Engineer: The target is a PRELI/MSF1 domain-containing protein from Saccharomycetales, with this sequence: MVLYFENKHNYNFDFETASLAYLNRYPNPFAKHVLSVDTLDHYIDSQGQLCTTRVVVKRGKLPSFIKPFLGVANLNSWIIEKSIINPKTKTLISYTSNIDHRKFIRVEEYIKYKGDVGAGCTTVESKVKFSSNFFGLKSKIEEWSHKRFSTNIQNSRDGLNYVMTKLKERGRNYLIQKQAQMMMQILNQVD

The starting nanobody is: EVQLVESGGGLVQPGGSLRLSCAASDYTFSINGMGWYRQAPGKGREFVAAISRNGNPDYADSVKGRFTISRDNSKNTVYLQMNSLRAEDTAVYYCAAGVVSEGIYFYWGQGTQVTVSS

Co-folded model of the target and the binder:
């Protein structure tokens, strides 16, 4: 069974701010279910594009109609994220997908950011493909997946707005402070 | 790959009883939960009952007090005792099983027909 969702949104921030915020969006108060982010690859290609590959671990909620059979309320999922930033065209494209649990559920998201020249705005388009083996539960899956998509979009908007606002207020020092806070958390766990 | 085989469906009068069975085979990992969904003609599948590996049952409100789920872990078999059957219980009953290991796996049986009518 395959379901498709899409959404388009406009941020009142320029492309440089939005693209930097996208790459540095975790942690933020609206993404508490993101447990870790690890960069596997990060380089500038021959066309001057910034190419980044990351693995994100998220804690996800299971549908209530499945929970009695699995014995868990939540399940961690490993997400591959591949993004390309083209500063010449002011575009960011991103692909994300879970790399585990794919025989059960597969979620693929295609994101495109496009900067508006001279307007200080960035348009975002999100397209999600949702694949599952829940044949015979079509209406429950449609309701659950629609609700999941709506919640994820709202949290992503709130999270990105938070990071972009902090970047505009504090500049790149916000990212340095954010990295320092993460290092302090790691040092505290060692004790 | 887990295979689920249901049995015990049939035709019964209102107020009667049936016992469904579902045996699991061809599995590599321990099965976490087993249970039953049902589907009436033209309707979606609805949850009926499930039982954990430890024997903890869960029931849909519509069947509480009438249906009893049980499990024999030595045979990897789940049973559904259906008492005080009503016309509204008429459906195809599907066995389901969940496995959580390095991933989530959810398996369906072929279904068995239960018909409650005079």
């Amino acid at each position: 069974m395959v379901l498709y969702f899409e959404n388009k949104h406009n941020y009142n921030f320029d492309f440089e701010t939005a693209s930097l915020a996208y790459l540095n969006r975790y942690p933020n108060p609206f993404a508490k279910h993101v447990l870790s982010v690890d960069t596997l690859d990060h380089y500038i290609d021959s066309q001057g594009q910034l190419c980044t590959t990351r693995v994100v671990v998220k804690r996800g909620k299971l549908p209530s109609f499945i929970k009695p059979f699995l014995g868990v309320a939540n399940l961690n999922s490993w997400i591959i994220e591949k993004s390309i930033i083209n500063p010449k065209t002011k575009t960011l494209i991103s692909y994300t997908s879970n790399i585990d649990h794919r025989k059960f559920i597969r979620v693929e998201e295609y994101i495109k950011y496009k900067g508006d020249v001279g307007a200080g705005c960035t348009t975002v388009e999100s397209k999600v493909k949702f694949s599952s083996n829940f044949f015979g539960l079509k209406s429950k899956i449609e309701e659950w997946s629609h609700k999941r998509f709506s919640t994820n979009i709202q949290n992503s908007r709130d999270g990105l707005n938070y990071v972009m606002t902090k970047l505009k207020e504090r500049g790149r020092n916000y990212l340095i402070q954010k990295q320092a806070q993460m290092m302090m958390q790691i040092l505290n766990q060692v004790d | 790959e887990v295979q689920l085989v249901e049995s015990g469906g049939g035709l019964v009068q209102p107020g009667g009883s049936l016992r469904l069975s579902c045996a699991a085979s061809d599995y590599t990992f321990s099965i976490n939960g087993m249970g039953w969904y049902r589907q009436a003609p033209g309707k979606g599948r609805e949850f009926v009952a499930a039982i954990s590996r430890n024997g903890n049952p869960d029931y849909a409100d519509s069947v509480k007090g009438r249906f009893t789920i049980s499990r024999d872990n030595s045979k990897n078999t789940v049973y559904l005792q259906m008492n005080s059957l009503r016309a509204e219980d008429t459906a195809v009953y599907y066995c389901a099983a969940g496995v959580v290991s390095e991933g989530i796996y959810f398996y369906w049986g072929q279904g068995t027909q239960v018909t409650v009518s005079s």

Analyst: All structures and binding changes here are computed predictions, and none is confirmed by measurement.

Engineer: Numbering sequentially along each chain, what does A96Y do in the binder's CDR3?

Analyst: It is predicted to impair binding. Neither the start nor this variant has a reliable placement on the target, so contacts cannot explain why. Ala96 stays.

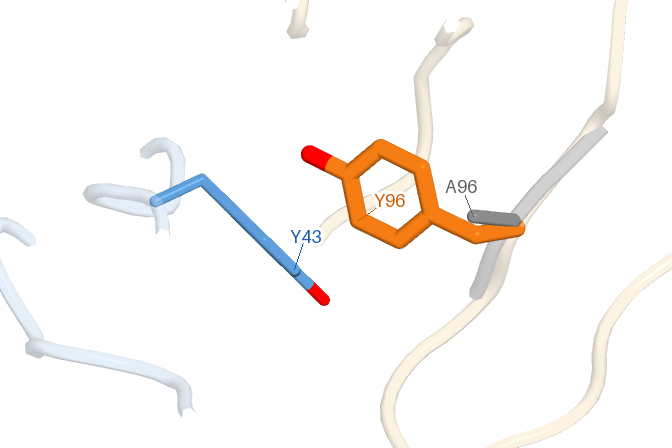
A96Y near target Tyr43, with the old binder overlaid on the new pose; close-ups show old side chains gray, new ones orange and target residues blue. These views use one predicted model apiece and draw its polar contacts as dashes; some don't hold up in repeat predictions, and the text doesn't count them.

Engineer: What about S30R in CDR1?

Analyst: It is predicted to be tolerated, with no real change. The long, positive side chain leaves the binding position just as uncertain, and the starting sequence remains the working design.

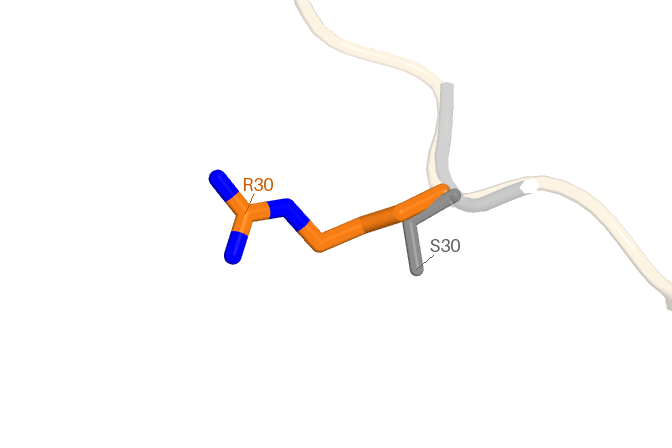
S30R, with no target residue close enough to be drawn.

Engineer: And G33A, also in CDR1?

Analyst: That is predicted to be damaging. It adds only a methyl group, but without a dependable model of either complex I cannot tie the loss to a contact. It is dropped.

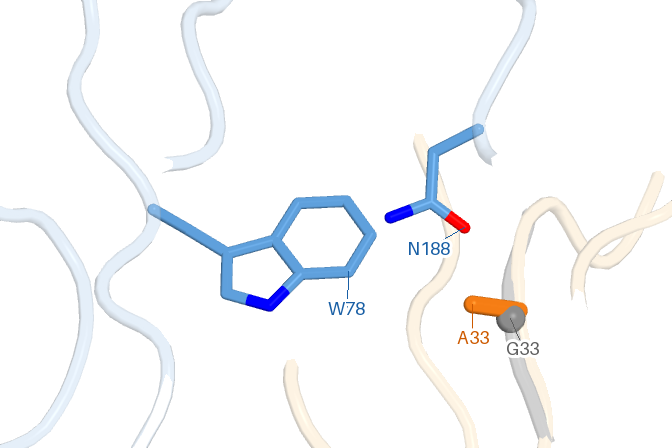
G33A near target Trp78 and Asn188, with the old binder overlaid on the new pose.

Engineer: How does the larger leucine of G33L fare?

Analyst: It too is predicted to impair binding. The extra hydrophobic surface yields no credible interface, so the glycine stays.

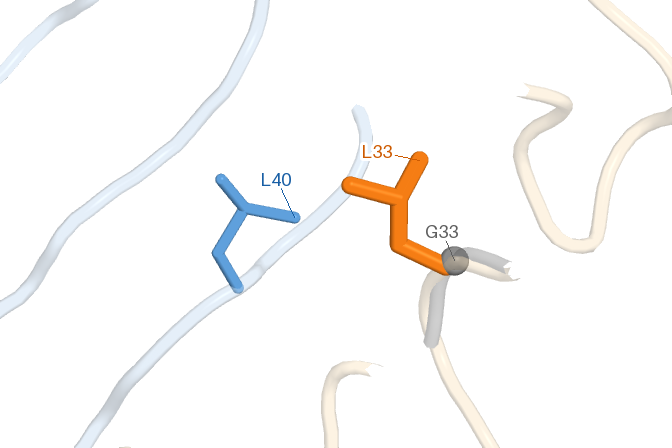
G33L near target Leu40, with the old binder overlaid on the new pose.

Engineer: What about a side chain that branches nearer the backbone, with G33V?

Analyst: Valine is also predicted to be damaging and is discarded. The placement remains unresolved, but three sizes of side chain all trailing glycine suggest that this position needs its flexibility or small size.

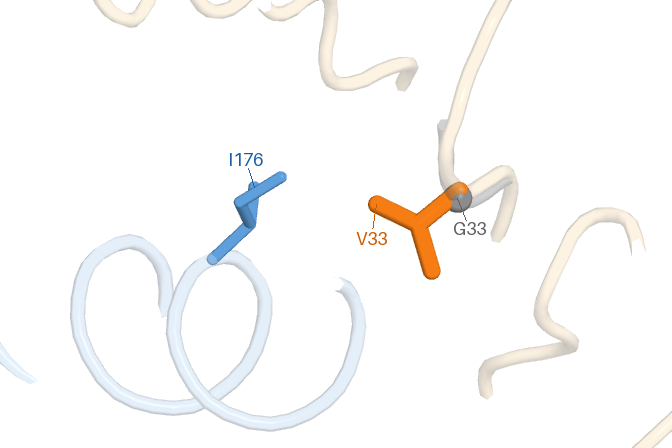
G33V near target Ile176, with the old binder overlaid on the new pose.

Engineer: What happens with F29S in CDR1, S52T in CDR2 and V100I in CDR3 together?

Analyst: They are predicted to improve binding greatly, and this variant becomes the working design. The nanobody now has a well-defined position. Its Ile100 rests against target Leu70 and Leu75, its Thr52 meets target Gly71, and its Ser29 has no consistent partner. Isoleucine's extra carbon plausibly suits the two leucines, but the mutations arrive together, so none can take the credit alone.

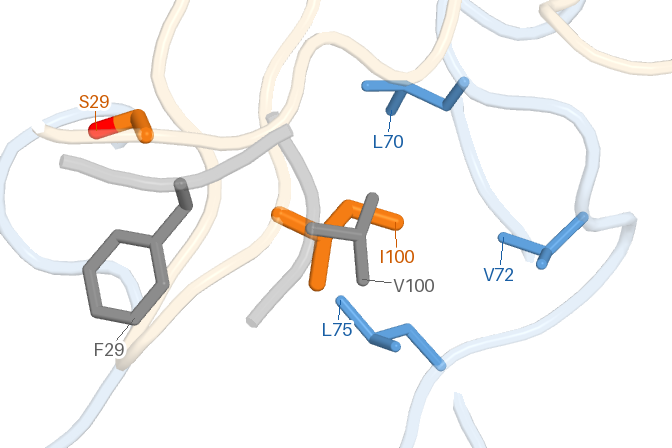
V100I and F29S, with target Leu70, Val72 and Leu75.

Engineer: From there, what does I104S do in CDR3?

Analyst: It is predicted to be severely damaging. Binder Ile104 nestles against target Leu70, Leu75 and Phe104, and with serine the complex is no longer reliably placed. A small polar group probably cannot cover that hydrophobic cluster. Ile104 stays.

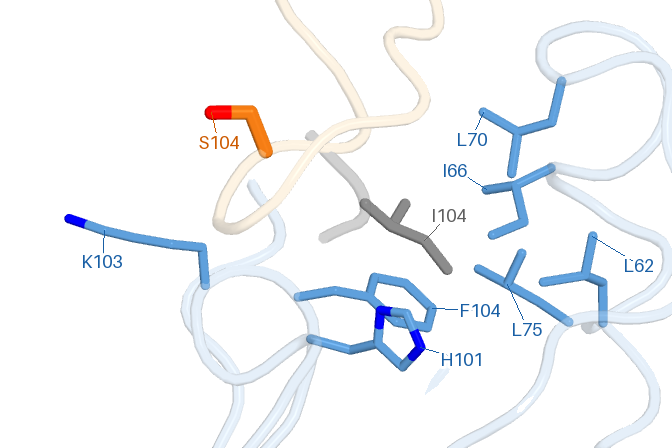
I104S overlaid on the earlier pose, with target residues including Leu70, Leu75 and Phe104.

Engineer: How does G33A behave in this new background?

Analyst: It is predicted to impair binding heavily. Binder Gly33 forms a backbone-to-backbone hydrogen bond with target Phe69, and alanine leaves no trustworthy pose. Such a close approach may leave no room for even a methyl group, so the glycine is kept.

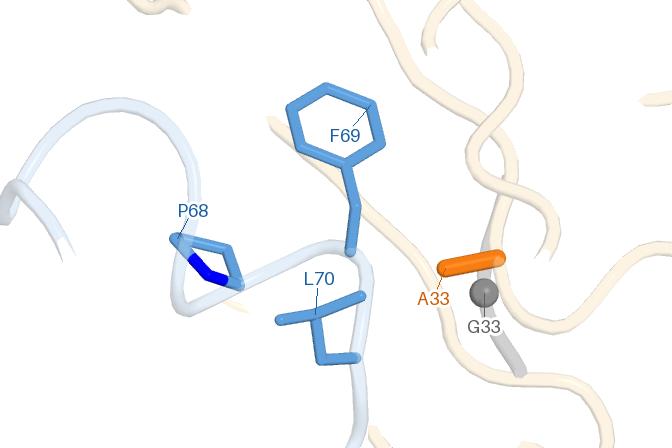
G33A, with target Pro68, Phe69 and Leu70.

Engineer: What about changing a glycine in CDR3, with G103S?

Analyst: This is predicted to be advantageous, and it joins the working design. The binder's glycine only grazes target His101. Serine sits against target His101 and Lys103 and hydrogen-bonds to the backbone of target Lys103 and Phe104. A small polar residue seems to suit this loop, where backbone groups are available as partners.

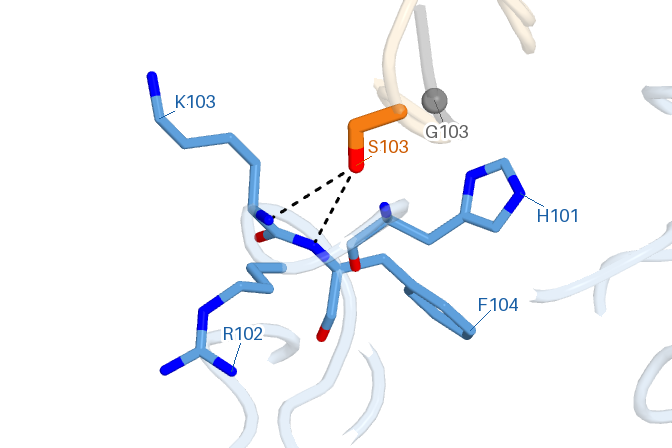
G103S, with target His101, Arg102, Lys103 and Phe104.

Engineer: Next door, how does I104T fare?

Analyst: Threonine is predicted to impair binding sharply. It still touches target Leu70 and Phe104 and adds a hydrogen bond to target His101, but loses target Leu75. Binder Thr52 also parts from target Gly71, and binder Ser103 loses its contact with target His101 and its bond to the target Lys103 backbone. Together with the serine result, this suggests that hydrophobic bulk matters more here than a hydrogen bond. Ile104 remains.

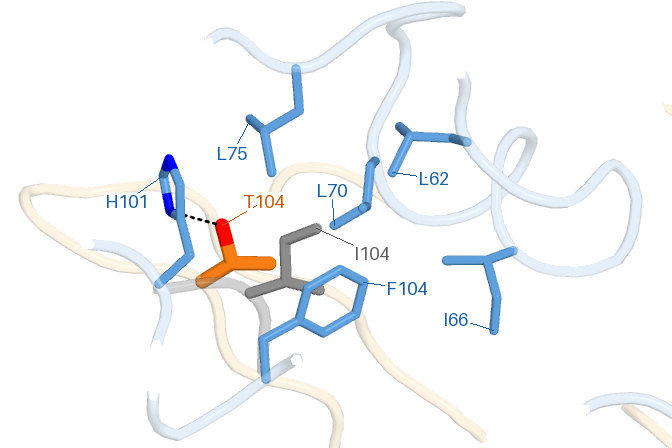
I104T, with target residues including Leu70, Leu75, His101 and Phe104.

Engineer: And F106I, further along CDR3?

Analyst: It is predicted to be very damaging. The binder's phenylalanine spans target Ile66, Phe69 and Phe134, whereas isoleucine reaches only Phe134. Binder Asn32 also loses its hydrogen bond to the target Leu70 backbone. Being hydrophobic is apparently not enough, and the ring's reach and flat shape probably matter. Phe106 stays.

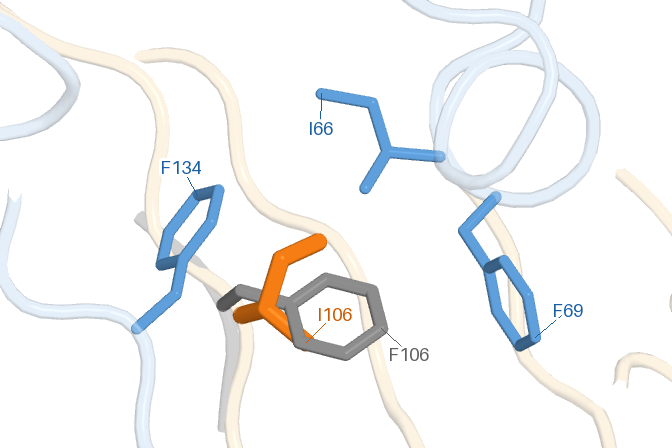
F106I, with target Ile66, Phe69 and Phe134.

Engineer: What about N32D and G33N in CDR1, combined with Y105I in CDR3?

Analyst: The set is predicted to impair binding severely and is dropped. In the working design, Asn32 touches target Leu70 and hydrogen-bonds to its backbone, Gly33 bonds to target Phe69, and Tyr105 lies against target Lys103. The variant has no dependable placement. Replacing Gly33 fits the earlier losses, and aspartate lacks asparagine's side-chain donor, but the three effects cannot be separated.

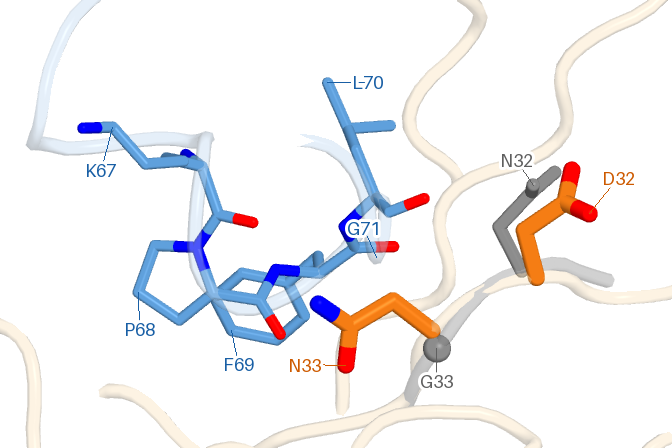
G33N and N32D overlaid on the earlier pose, with target residues including Phe69 and Leu70.

Engineer: What does Y105E do alone?

Analyst: It is predicted to improve binding, and it is carried forward. Where tyrosine simply leans on target Lys103, glutamate forms a salt bridge with it. Binder Phe47, Ile100 and Ile104 also gain contact with target Phe65, Leu75 and Phe134, respectively. In exchange, binder Thr52 leaves target Gly71, and binder Ser103 gives up its close fit to target His101 and its bond to the target Lys103 backbone. Charge pairing likely helps, though the wider shift may contribute.

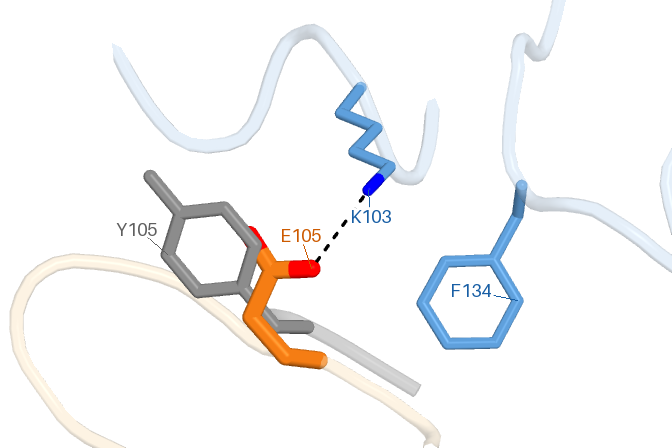
Y105E, with target Lys103 and Phe134.

Engineer: How do A96Y, V99A and F106L fare together in CDR3?

Analyst: They are predicted to be highly damaging, so none is kept. Binder Ala96 sits against target Phe69, Val99 brushes target Leu70, and Phe106 now touches target Ile66, Phe69, Phe134 and Leu137. With the mutations, the pose becomes uncertain. Tyrosine may crowd target Phe69, and leucine may cover less than the ring it replaces, but neither is isolated here.

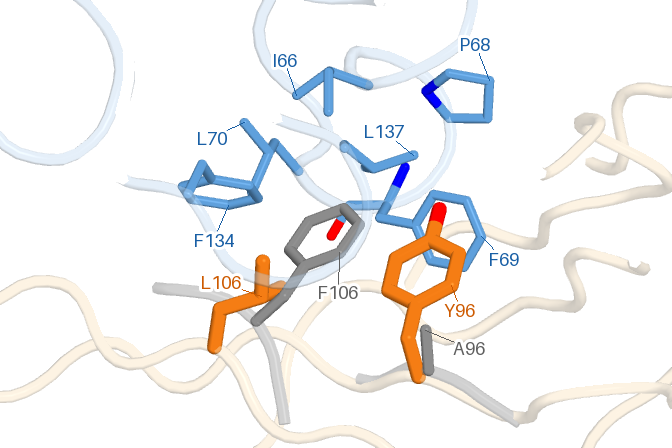
F106L and A96Y overlaid on the earlier pose, with target residues including Ile66, Phe69, Phe134 and Leu137.

Engineer: And G98L, E102F and S103L in the same loop?

Analyst: A large impairment of binding is predicted, and the working design stands. Binder Gly98 skims target Phe69 and Leu70, while binder Glu102 and Ser103 lightly touch target His101. The variant has no convincing placement. These faint contacts evidently need not mean spare room: the hydrophobic replacements may crowd the interface or reshape the loop, though I cannot say which is responsible.

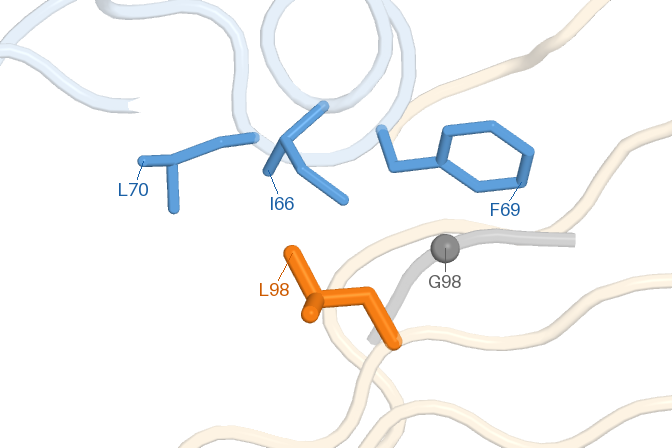
G98L, with target Ile66, Phe69 and Leu70.

Engineer: What does G35I do at the end of CDR1?

Analyst: It is predicted to impair binding strongly. Binder Gly35 only just reaches target Phe69, and with isoleucine the pose is no longer dependable. The absence of a side chain may be what makes space for the target's ring. Gly35 stays.

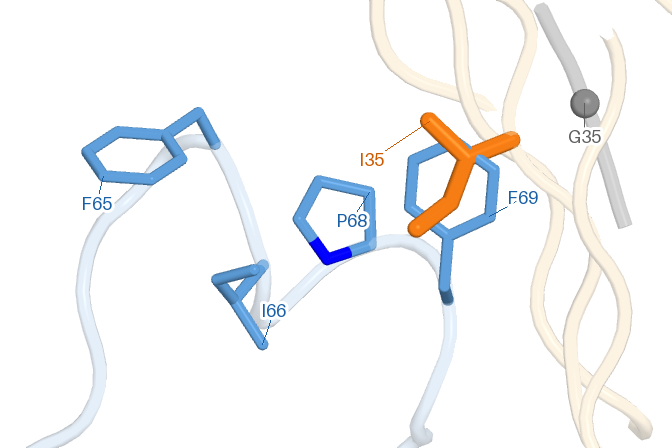
G35I overlaid on the earlier pose, with target Phe65, Ile66, Pro68 and Phe69.

Engineer: How about an aromatic residue there, with G35F?

Analyst: That is also predicted to be severely damaging and is set aside. The light touch on target Phe69 again gives way to an unresolved complex. Branched and aromatic side chains fare alike, which points to size as the likely problem.

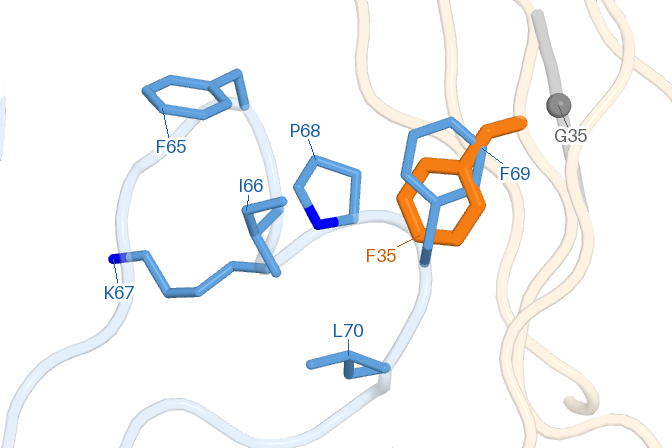
G35F overlaid on the earlier pose, with target residues including Phe65, Pro68 and Phe69.

Engineer: What about I100F in CDR3?

Analyst: It is predicted to be tolerated, leaving binding about the same. Binder Ile100 contacts target Leu75, and phenylalanine keeps that contact while also reaching target Val72. There seems to be room for a ring, but the added contact brings no clear gain, so Ile100 stays.

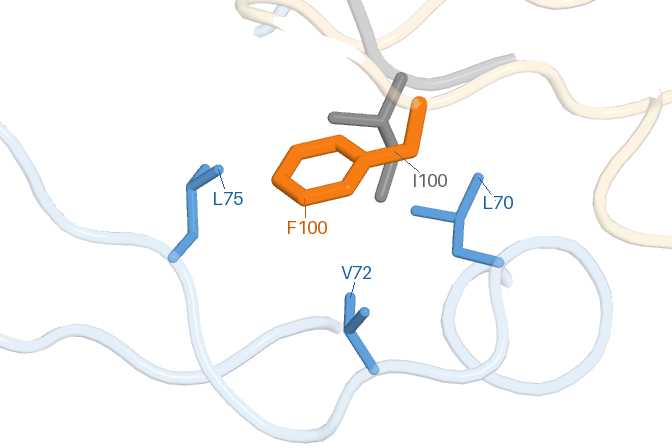
I100F, with target Leu70, Val72 and Leu75.

Engineer: Which design comes out best overall?

Analyst: The one carrying F29S, S52T, V100I, G103S and Y105E. It is predicted to bind far better than the start and has a confidently modelled interface. Its sequence is: EVQLVESGGGLVQPGGSLRLSCAASDYTSSINGMGWYRQAPGKGREFVAAITRNGNPDYADSVKGRFTISRDNSKNTVYLQMNSLRAEDTAVYYCAAGVISESIEFYWGQGTQVTVSS

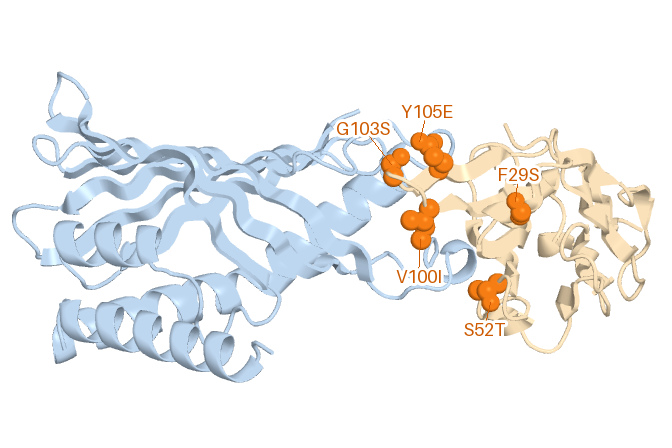
The whole final complex, with the target pale blue, the binder pale orange and side chains that differ from the start as orange spheres.

Engineer: What does this target want from a binder?

Analyst: The predictions favor covering a hydrophobic patch around target Phe69 and Leu70, extending to Phe65, Ile66, Pro68, Leu75, Phe104, Phe134, Phe135 and Leu137. On the binder, that calls for a sizable nonpolar side chain at 104, an aromatic ring at 106, and isoleucine or phenylalanine at 100. Binder framework residues Tyr37, Phe47 and Trp108 add aromatic cover, with Tyr37 and Trp108 also hydrogen-bonding to the target backbone, though no variant tests them.

At the polar edge, the predictions favor glutamate at binder position 105 to pair with target Lys103, and serine over glycine at binder position 103. Around target Phe69, they favor small binder residues: Gly33, Gly35 and probably Ala96. They argue against any side chain at binder position 33, bulk at 35, small polar residues at 104 and loss of the ring at 106.